Mutations in a minibinder directed at a cyanobacterial plasmid stabilization protein

The surface covered by the binder was a largely helical face of a plasmid stabilization system protein from Cyanobacteriota, in which aliphatic side chains lay among polar and charged ones. The binder, a miniprotein of 79 residues, met this face mainly with its strands. All structures and outcomes described here were model predictions, and experiments might show different effects on binding.

The target sequence, which may represent one domain of the protein, was: MNYRLIIKDRATQDLRLLANYILVNGNSDVAVKFLNAAEMTFVQLQKTPGMGKVTQLVVSSLGKIRQWRIKDFQDYLIFYRIEDTTVEILRVFHGARDIADVLSELDEEL

The starting binder sequence was: SKELQRYKSEVLKSPVVDKLVARIKDGNLSRAAAPVKIPGDPSMDGFILIFRNQDGSYTATVVLPDGKEIVLDESVPLN

In the starting complex, Ala33 on the binder's first strand and Phe47 on its second lay against a nonpolar patch around target Val32 and Leu35. To one side, binder Arg31 formed a salt bridge with target Glu39, and to the other, binder Lys37 paired with target Asp29. At each step a script mutated the running best, initially this starting design, and the variant was compared with it.

The first step introduced A34I, and predicted affinity went down sharply. Ala34, on the binder's first strand, had only grazed target Val32, and isoleucine did no more. Binder Ser30 gained a hydrogen bond to target Glu39, so the contacts did not explain the decline. The branched side chain may have been hard to accommodate within the binder itself. The starting design was retained.

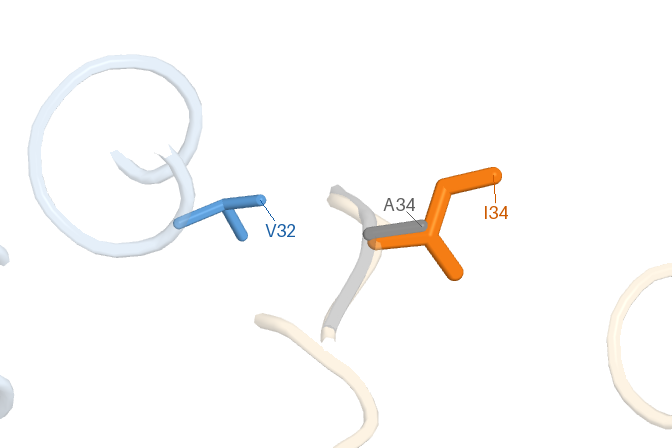
The A34I site beside target Val32, with the old side chain in gray, the new one in orange and target residues in blue. Each close-up shows one of several predicted models, with close polar atoms joined by dashes; a bond that most other predictions lack is treated as absent in the text.

The F47Y and F51Q variant, altered twice on the second strand, outperformed the running best in predicted binding. Phe47 had rested against target Ala19, Leu23, Ala31, Val32 and Leu35. Tyrosine kept all of these but Ala19 and added a hydrogen bond to target Asn20, as suits a ring with a polar tip at the edge of a nonpolar patch. Gln51 brushed target Thr12 and Arg16, where phenylalanine had made no lasting contact, while binder Asp45 lost its hydrogen bond to target Ser28. The bond to Asn20 was a plausible source of the gain, but the two mutations were not separated. Both were carried forward.

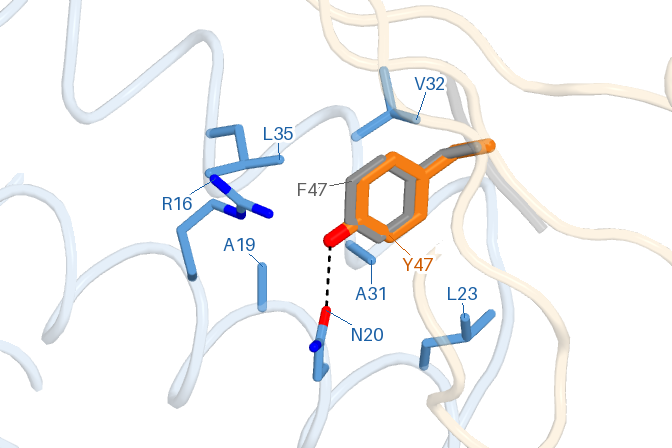
F47Y among target Ala19, Asn20, Leu23, Ala31, Val32 and Leu35.

Taken on its own, A33V appeared in the model to disfavor binding strongly. Binder Ala33 had set its methyl group against target Val32 and Leu35 while its backbone hydrogen-bonded to Asn36. Valine preserved the nonpolar contacts but lost that bond. The salt bridge from binder Lys37 to target Asp29 and the backbone bond from binder Gly46 to target Ser28 also disappeared. The extra bulk probably held the strand away from the helix, and the mutation was discarded.

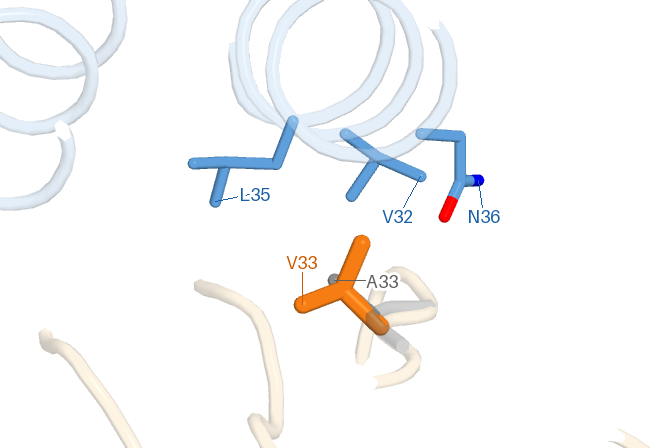
A33V with target Val32, Leu35 and Asn36.

In the Y47W variant, the association with the target was predicted to be much weaker than in the running best. The model could not place this variant reliably, so no new contacts could be read from it. Tryptophan is larger than tyrosine and carries its hydrogen-bond donor in a different place, and it may have been unable to fit between target Leu23 and Leu35 while also reaching Asn20. Tyr47 was kept.

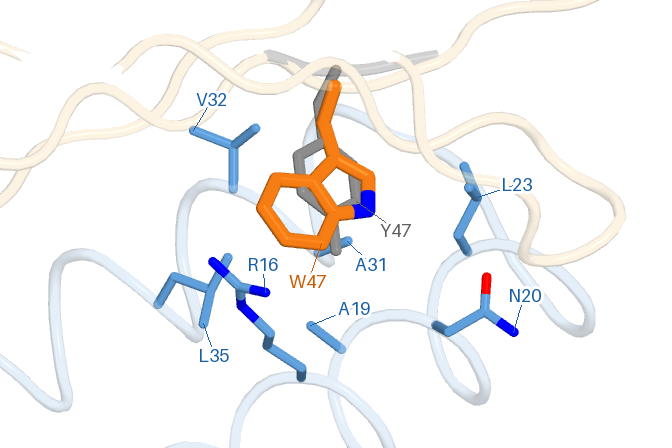
Y47W with target Asn20, Leu23, Ala31, Val32 and Leu35.

With S30N, in the loop before the binder's first strand, predicted affinity stayed about the same. Asparagine retained the backbone hydrogen bond that serine had made to target Glu39, added another to the same residue and touched target Ile7. Binder Arg31 came to lie against Glu39 but gave up its hydrogen bond to target Thr12. These gains and losses may have cancelled, and the running best was unchanged.

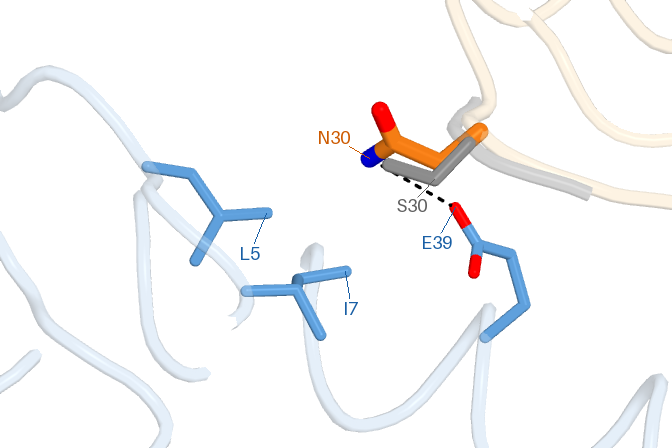
S30N near target Leu5, Ile7 and Glu39.

The variant combining R31W and L49W underperformed the running best in computed binding. Trp31, on the first strand, lay against target Leu15 and Leu35 but lacked arginine's salt bridge to Glu39 and hydrogen bond to Thr12. Trp49, on the second, covered target Thr12, Arg16 and Leu35, where leucine had made only glancing contact. Binder Tyr47 regained target Ala19, but Ser30 lost its backbone bond to Glu39 and Ala33 was drawn off Val32 and Leu35. The added aromatic surface apparently did not repay the lost polar bonds and close fit. Neither mutation was kept, and their separate effects remained unknown.

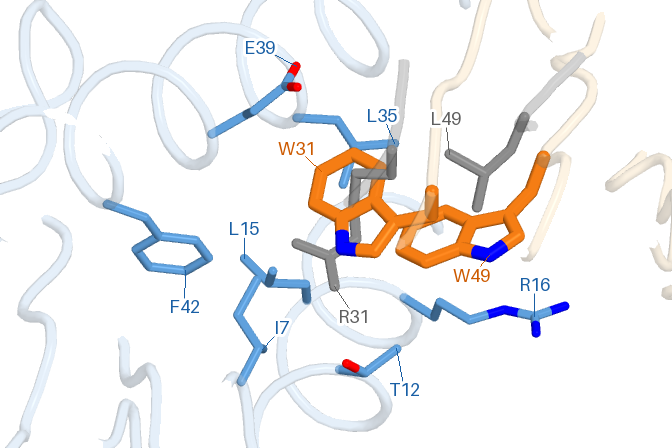
R31W and L49W with target Thr12, Leu15, Arg16, Leu35 and Glu39.

Taken together, A33G, A34F and D45P appeared to disfavor binding greatly in the prediction, and the variant could not be positioned with any certainty. Glycine removed the methyl group that had faced target Val32 and Leu35, and phenylalanine put a large ring where Ala34 had just skimmed Val32. Proline removed a backbone amide hydrogen from the second strand, where Asp45 had lightly touched target Leu23 and Ser28. Any of these could have disturbed the binder's strands or their fit, and the set was dropped.

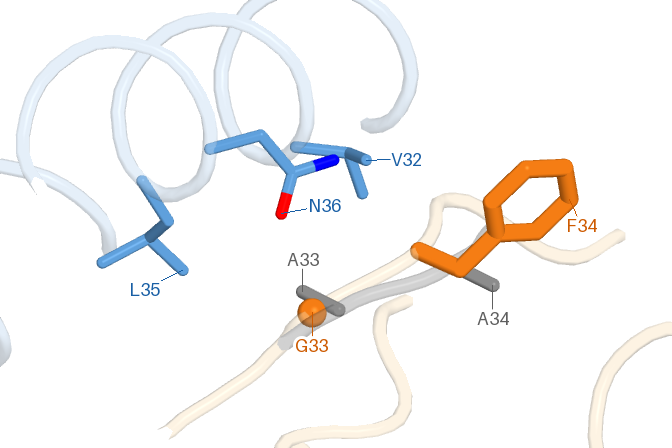
A33G and A34F laid onto the earlier design's pose, with target Val32, Leu35 and Asn36.

In the variant carrying P35T, M44R and L64F, the modelled interaction was stronger than in the running best. On the first strand, Thr35 exchanged proline's contact with target Val32 for a hydrogen bond to Asp29, a natural partner for a hydroxyl group. Position 44 on the second strand had no consistent contact before or after, and position 64 on the third still only grazed target Leu23. Elsewhere, binder Arg31, Tyr47 and Pro65 settled against target Glu39, Ala19 and Leu23, respectively, although Gly46 lost its backbone bond to Ser28. The binder seemed to have reseated itself, with no single mutation demonstrably responsible. All three entered the running best.

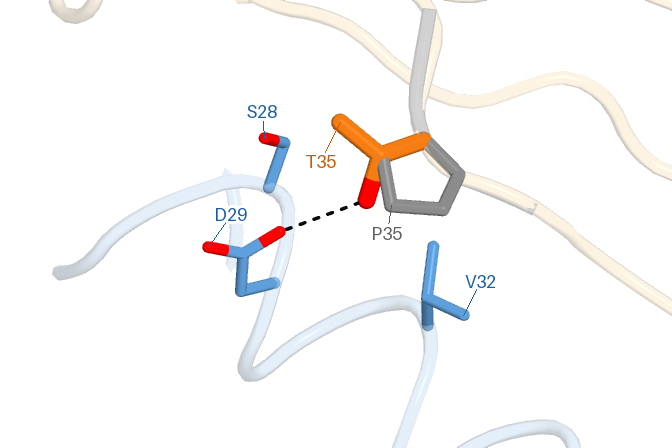
P35T with target Ser28, Asp29 and Val32.

Predicted affinity for the D41Q variant fell steeply, and no trustworthy complex was obtained. Asp41 lay in the loop between the binder's first two strands and had no stable contact with the target, so the contacts offered no explanation. Aspartate often secures a turn by bonding to the nearby backbone, and the longer, neutral glutamine may have failed to do so. Asp41 was retained.

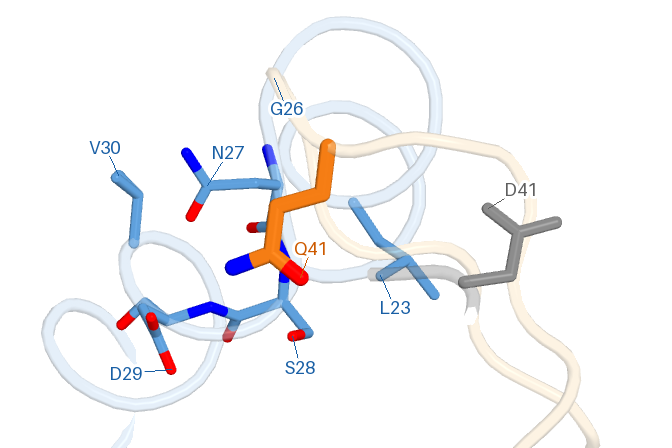
D41Q laid onto the earlier design's pose, near target Gly26, Asn27, Ser28 and Asp29.

Modelled binding of the V21I variant paralleled that of the running best. Position 21 belonged to the binder's second helix, and neither valine nor isoleucine engaged the target. A conservative substitution away from the interface had little apparent means of affecting it, and the mutation was not adopted.

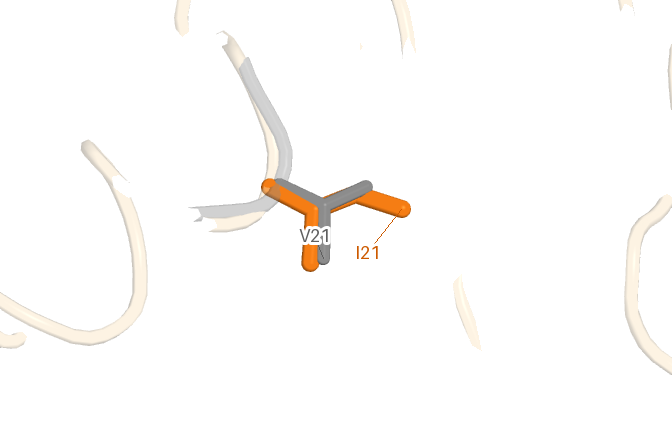
V21I, with no target residue close enough to be drawn.

As a pair, L29Y and G46N appeared to disfavor binding in the model. In the loop before the first strand, tyrosine extended leucine's contact with target Glu39 to Met40 and Val43. On the second strand, Asn46 skimmed only target Ser28, whereas glycine had also been near Leu23. Binder Arg23 reached target Asn36, and Thr35 lay against Ser28 and Asp29 but lost its hydrogen bond to the latter. Binder Arg31 and Tyr47 left target Leu15 and Ala19, respectively. Wider coverage at the rim thus seemed to come with a poorer fit at the center, and neither mutation was kept.

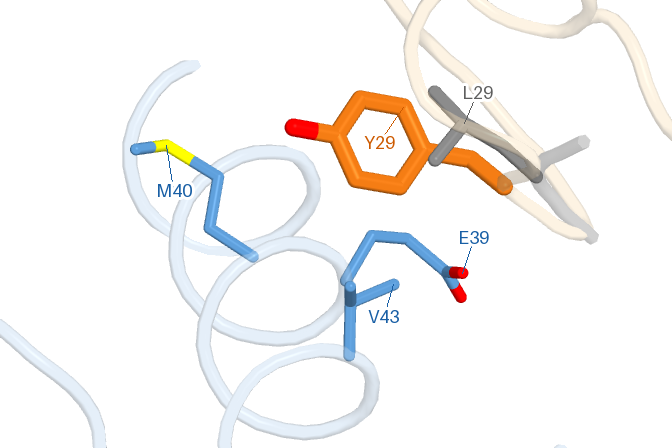
L29Y with target Glu39, Met40 and Val43.

In the T35V and G46N variant, binding was computed to be weaker than in the running best. Valine resembles threonine in shape but lacks the hydroxyl, and it rested against target Ser28 and Asp29 without a hydrogen bond. Asn46 again only brushed Ser28. Binder Tyr47 gained Ser28 and lost Ala19, and Pro65 parted from target Leu23. The recurring loss at Ala19 suggested that a side chain at position 46 displaced the neighboring ring, although valine's share remained uncertain. Both mutations were discarded.

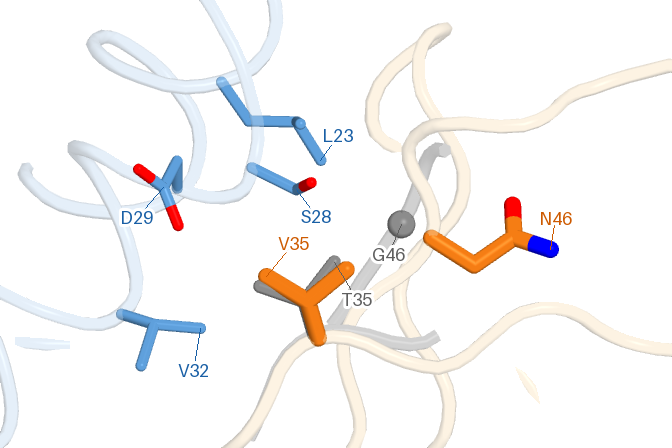
T35V and G46N with target Leu23, Ser28, Asp29 and Val32.

With Y47K and Q51Y, predicted affinity dropped markedly, and the placement of the binder was too uncertain to interpret. Lysine put a flexible, charged chain where the tyrosine ring had covered the target's nonpolar patch and bonded to Asn20. This seemed the likelier cause, since Gln51 had been marginal to the interface near target Thr12 and Arg16, but the pair was not separated. The running best stood.

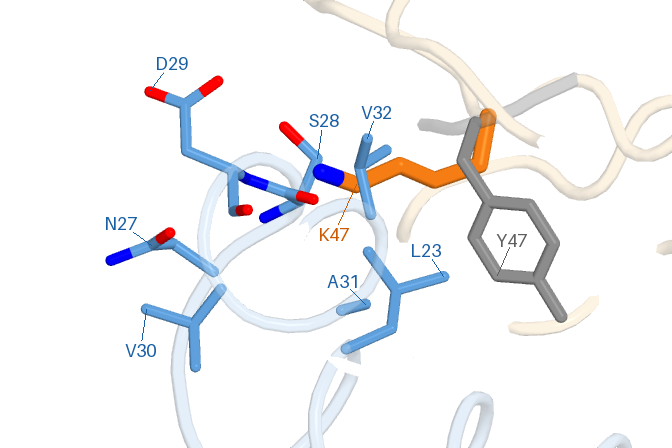
Y47K laid onto the earlier design's pose, with target Leu23, Ser28, Ala31 and Val32.

The G46H variant underperformed the running best in predicted binding. Like asparagine, histidine grazed target Ser28 and no longer approached Leu23. Binder Thr35 came to rest against Ser28 and Asp29, while Tyr47 lost both its contact with Ala19 and its hydrogen bond to Asn20. As a single mutation, this supported the inference that the absence of a side chain at position 46 allowed the adjacent tyrosine to seat fully. Gly46 was kept.

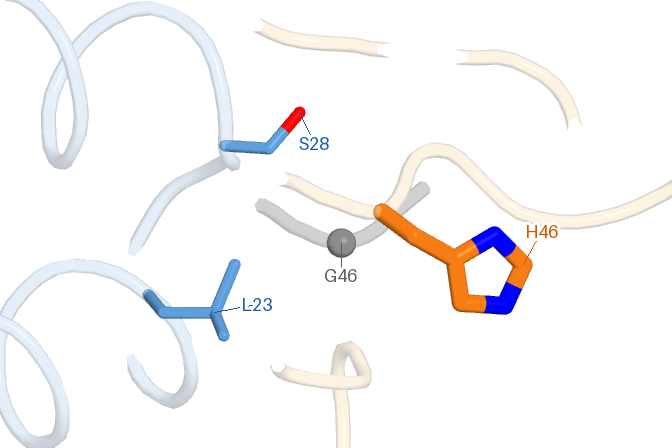
G46H with target Leu23 and Ser28.

On its own, A33G appeared to disfavor modelled binding severely, and it yielded no dependable arrangement of the complex. This mutation was therefore sufficient for a loss like that seen when it accompanied A34F and D45P. Glycine presumably left a gap against target Val32 and Leu35 and loosened the strand that bonded to Asn36. Since valine had also fared badly, the site seemed to have room for a methyl group and little more. Ala33 remained.

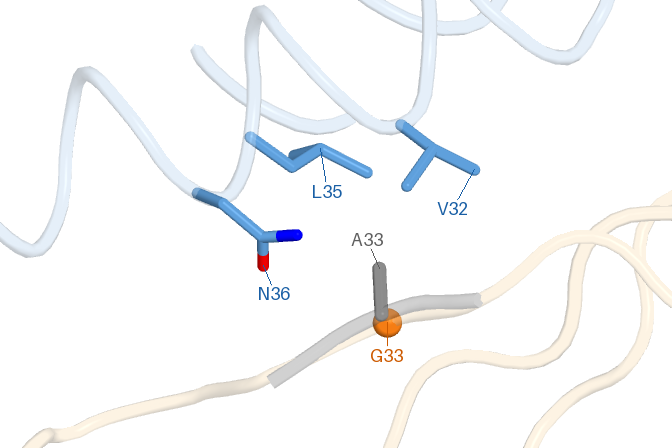
A33G laid onto the earlier design's pose, with target Val32, Leu35 and Asn36.

In the P65R variant, the predicted interaction was stronger than in the running best. Pro65, on the binder's third strand, had touched target Leu23, and arginine reached both Leu23 and Val24. It formed no salt bridge, so the benefit probably came from its long aliphatic stem, with the charge left to solvent. Binder Thr35 traded its hydrogen bond to Asp29 for close contact with Ser28, Asp29 and Val32, suggesting that the bond was dispensable. Binder Tyr47 and Val63 lost target Ala31 and Leu23, respectively. P65R was carried forward.

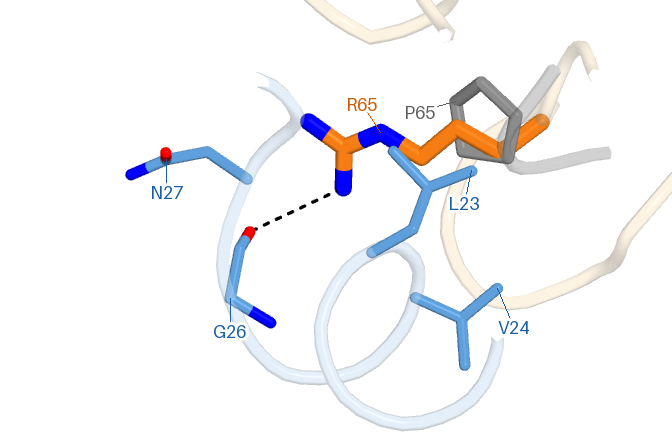
P65R with target Leu23, Val24, Gly26 and Asn27.

Predicted affinity for the T35Y variant went down substantially. Threonine had fitted against target Ser28, Asp29 and Val32, whereas tyrosine retained only Ser28. Binder Lys37 and Asp45 both lost their hydrogen bonds to Ser28, suggesting that the ring crowded this end of the interface. Binder Arg31, Tyr47 and Glu69 regained contacts with target Thr12, Ala31 and Arg16, respectively, apparently without compensating. Thr35 was retained.

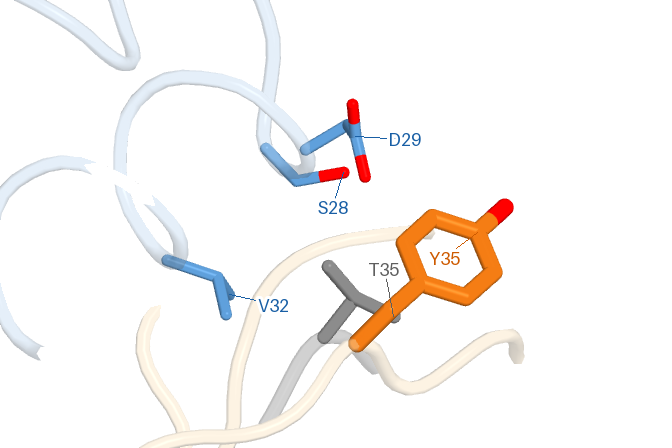
T35Y with target Ser28, Asp29 and Val32.

The best design overall carried P35T, M44R, F47Y, F51Q, L64F and P65R. It was predicted to bind far better than the starting design, and its interface was modelled with confidence.

Its sequence was: SKELQRYKSEVLKSPVVDKLVARIKDGNLSRAAATVKIPGDPSRDGYILIQRNQDGSYTATVVFRDGKEIVLDESVPLN

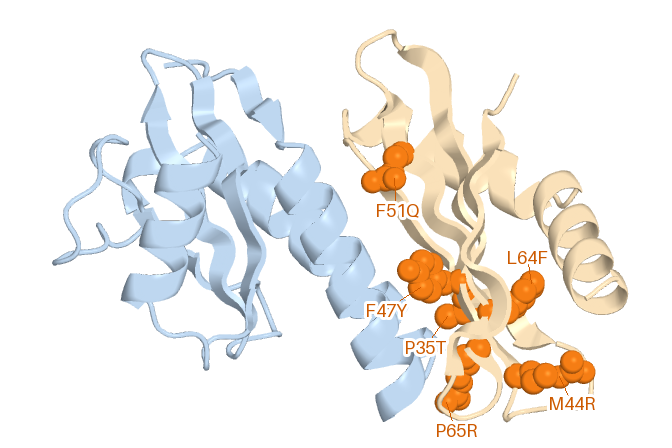
The final complex, with the target in pale blue, the binder in pale orange and the side chains that differ from the start as orange spheres.

The predictions favored a binder that lay close against the target's nonpolar patch and secured its edges with polar bonds. At the center, they favored tyrosine at binder position 47, covering target Ala19, Leu23, Val32 and Leu35 and bonding to Asn20, and alanine at 33, with its backbone bonded to Asn36. On one flank, binder Arg31 and the backbone of Ser30 held target Glu39. On the other, a compact residue such as threonine at 35 left room for binder Lys37 and Asp45 to engage target Ser28 and Asp29. A long side chain at 65 covered target Leu23 and Val24, while on the fourth strand binder Ile70 met Asn20 and Val24, and Asp73 bonded to Arg16 and Asn20.

The predictions argued against glycine or valine at binder position 33, added bulk at 34, a large ring at 35, the side chains tried at 46, tryptophan and probably lysine at 47, and paired tryptophans at 31 and 49. They also favored keeping Asp41, although it made no steady contact with the target. Across these steps, a larger side chain was generally poorly tolerated where it came at the expense of the close fit and hydrogen bonds of its neighbors.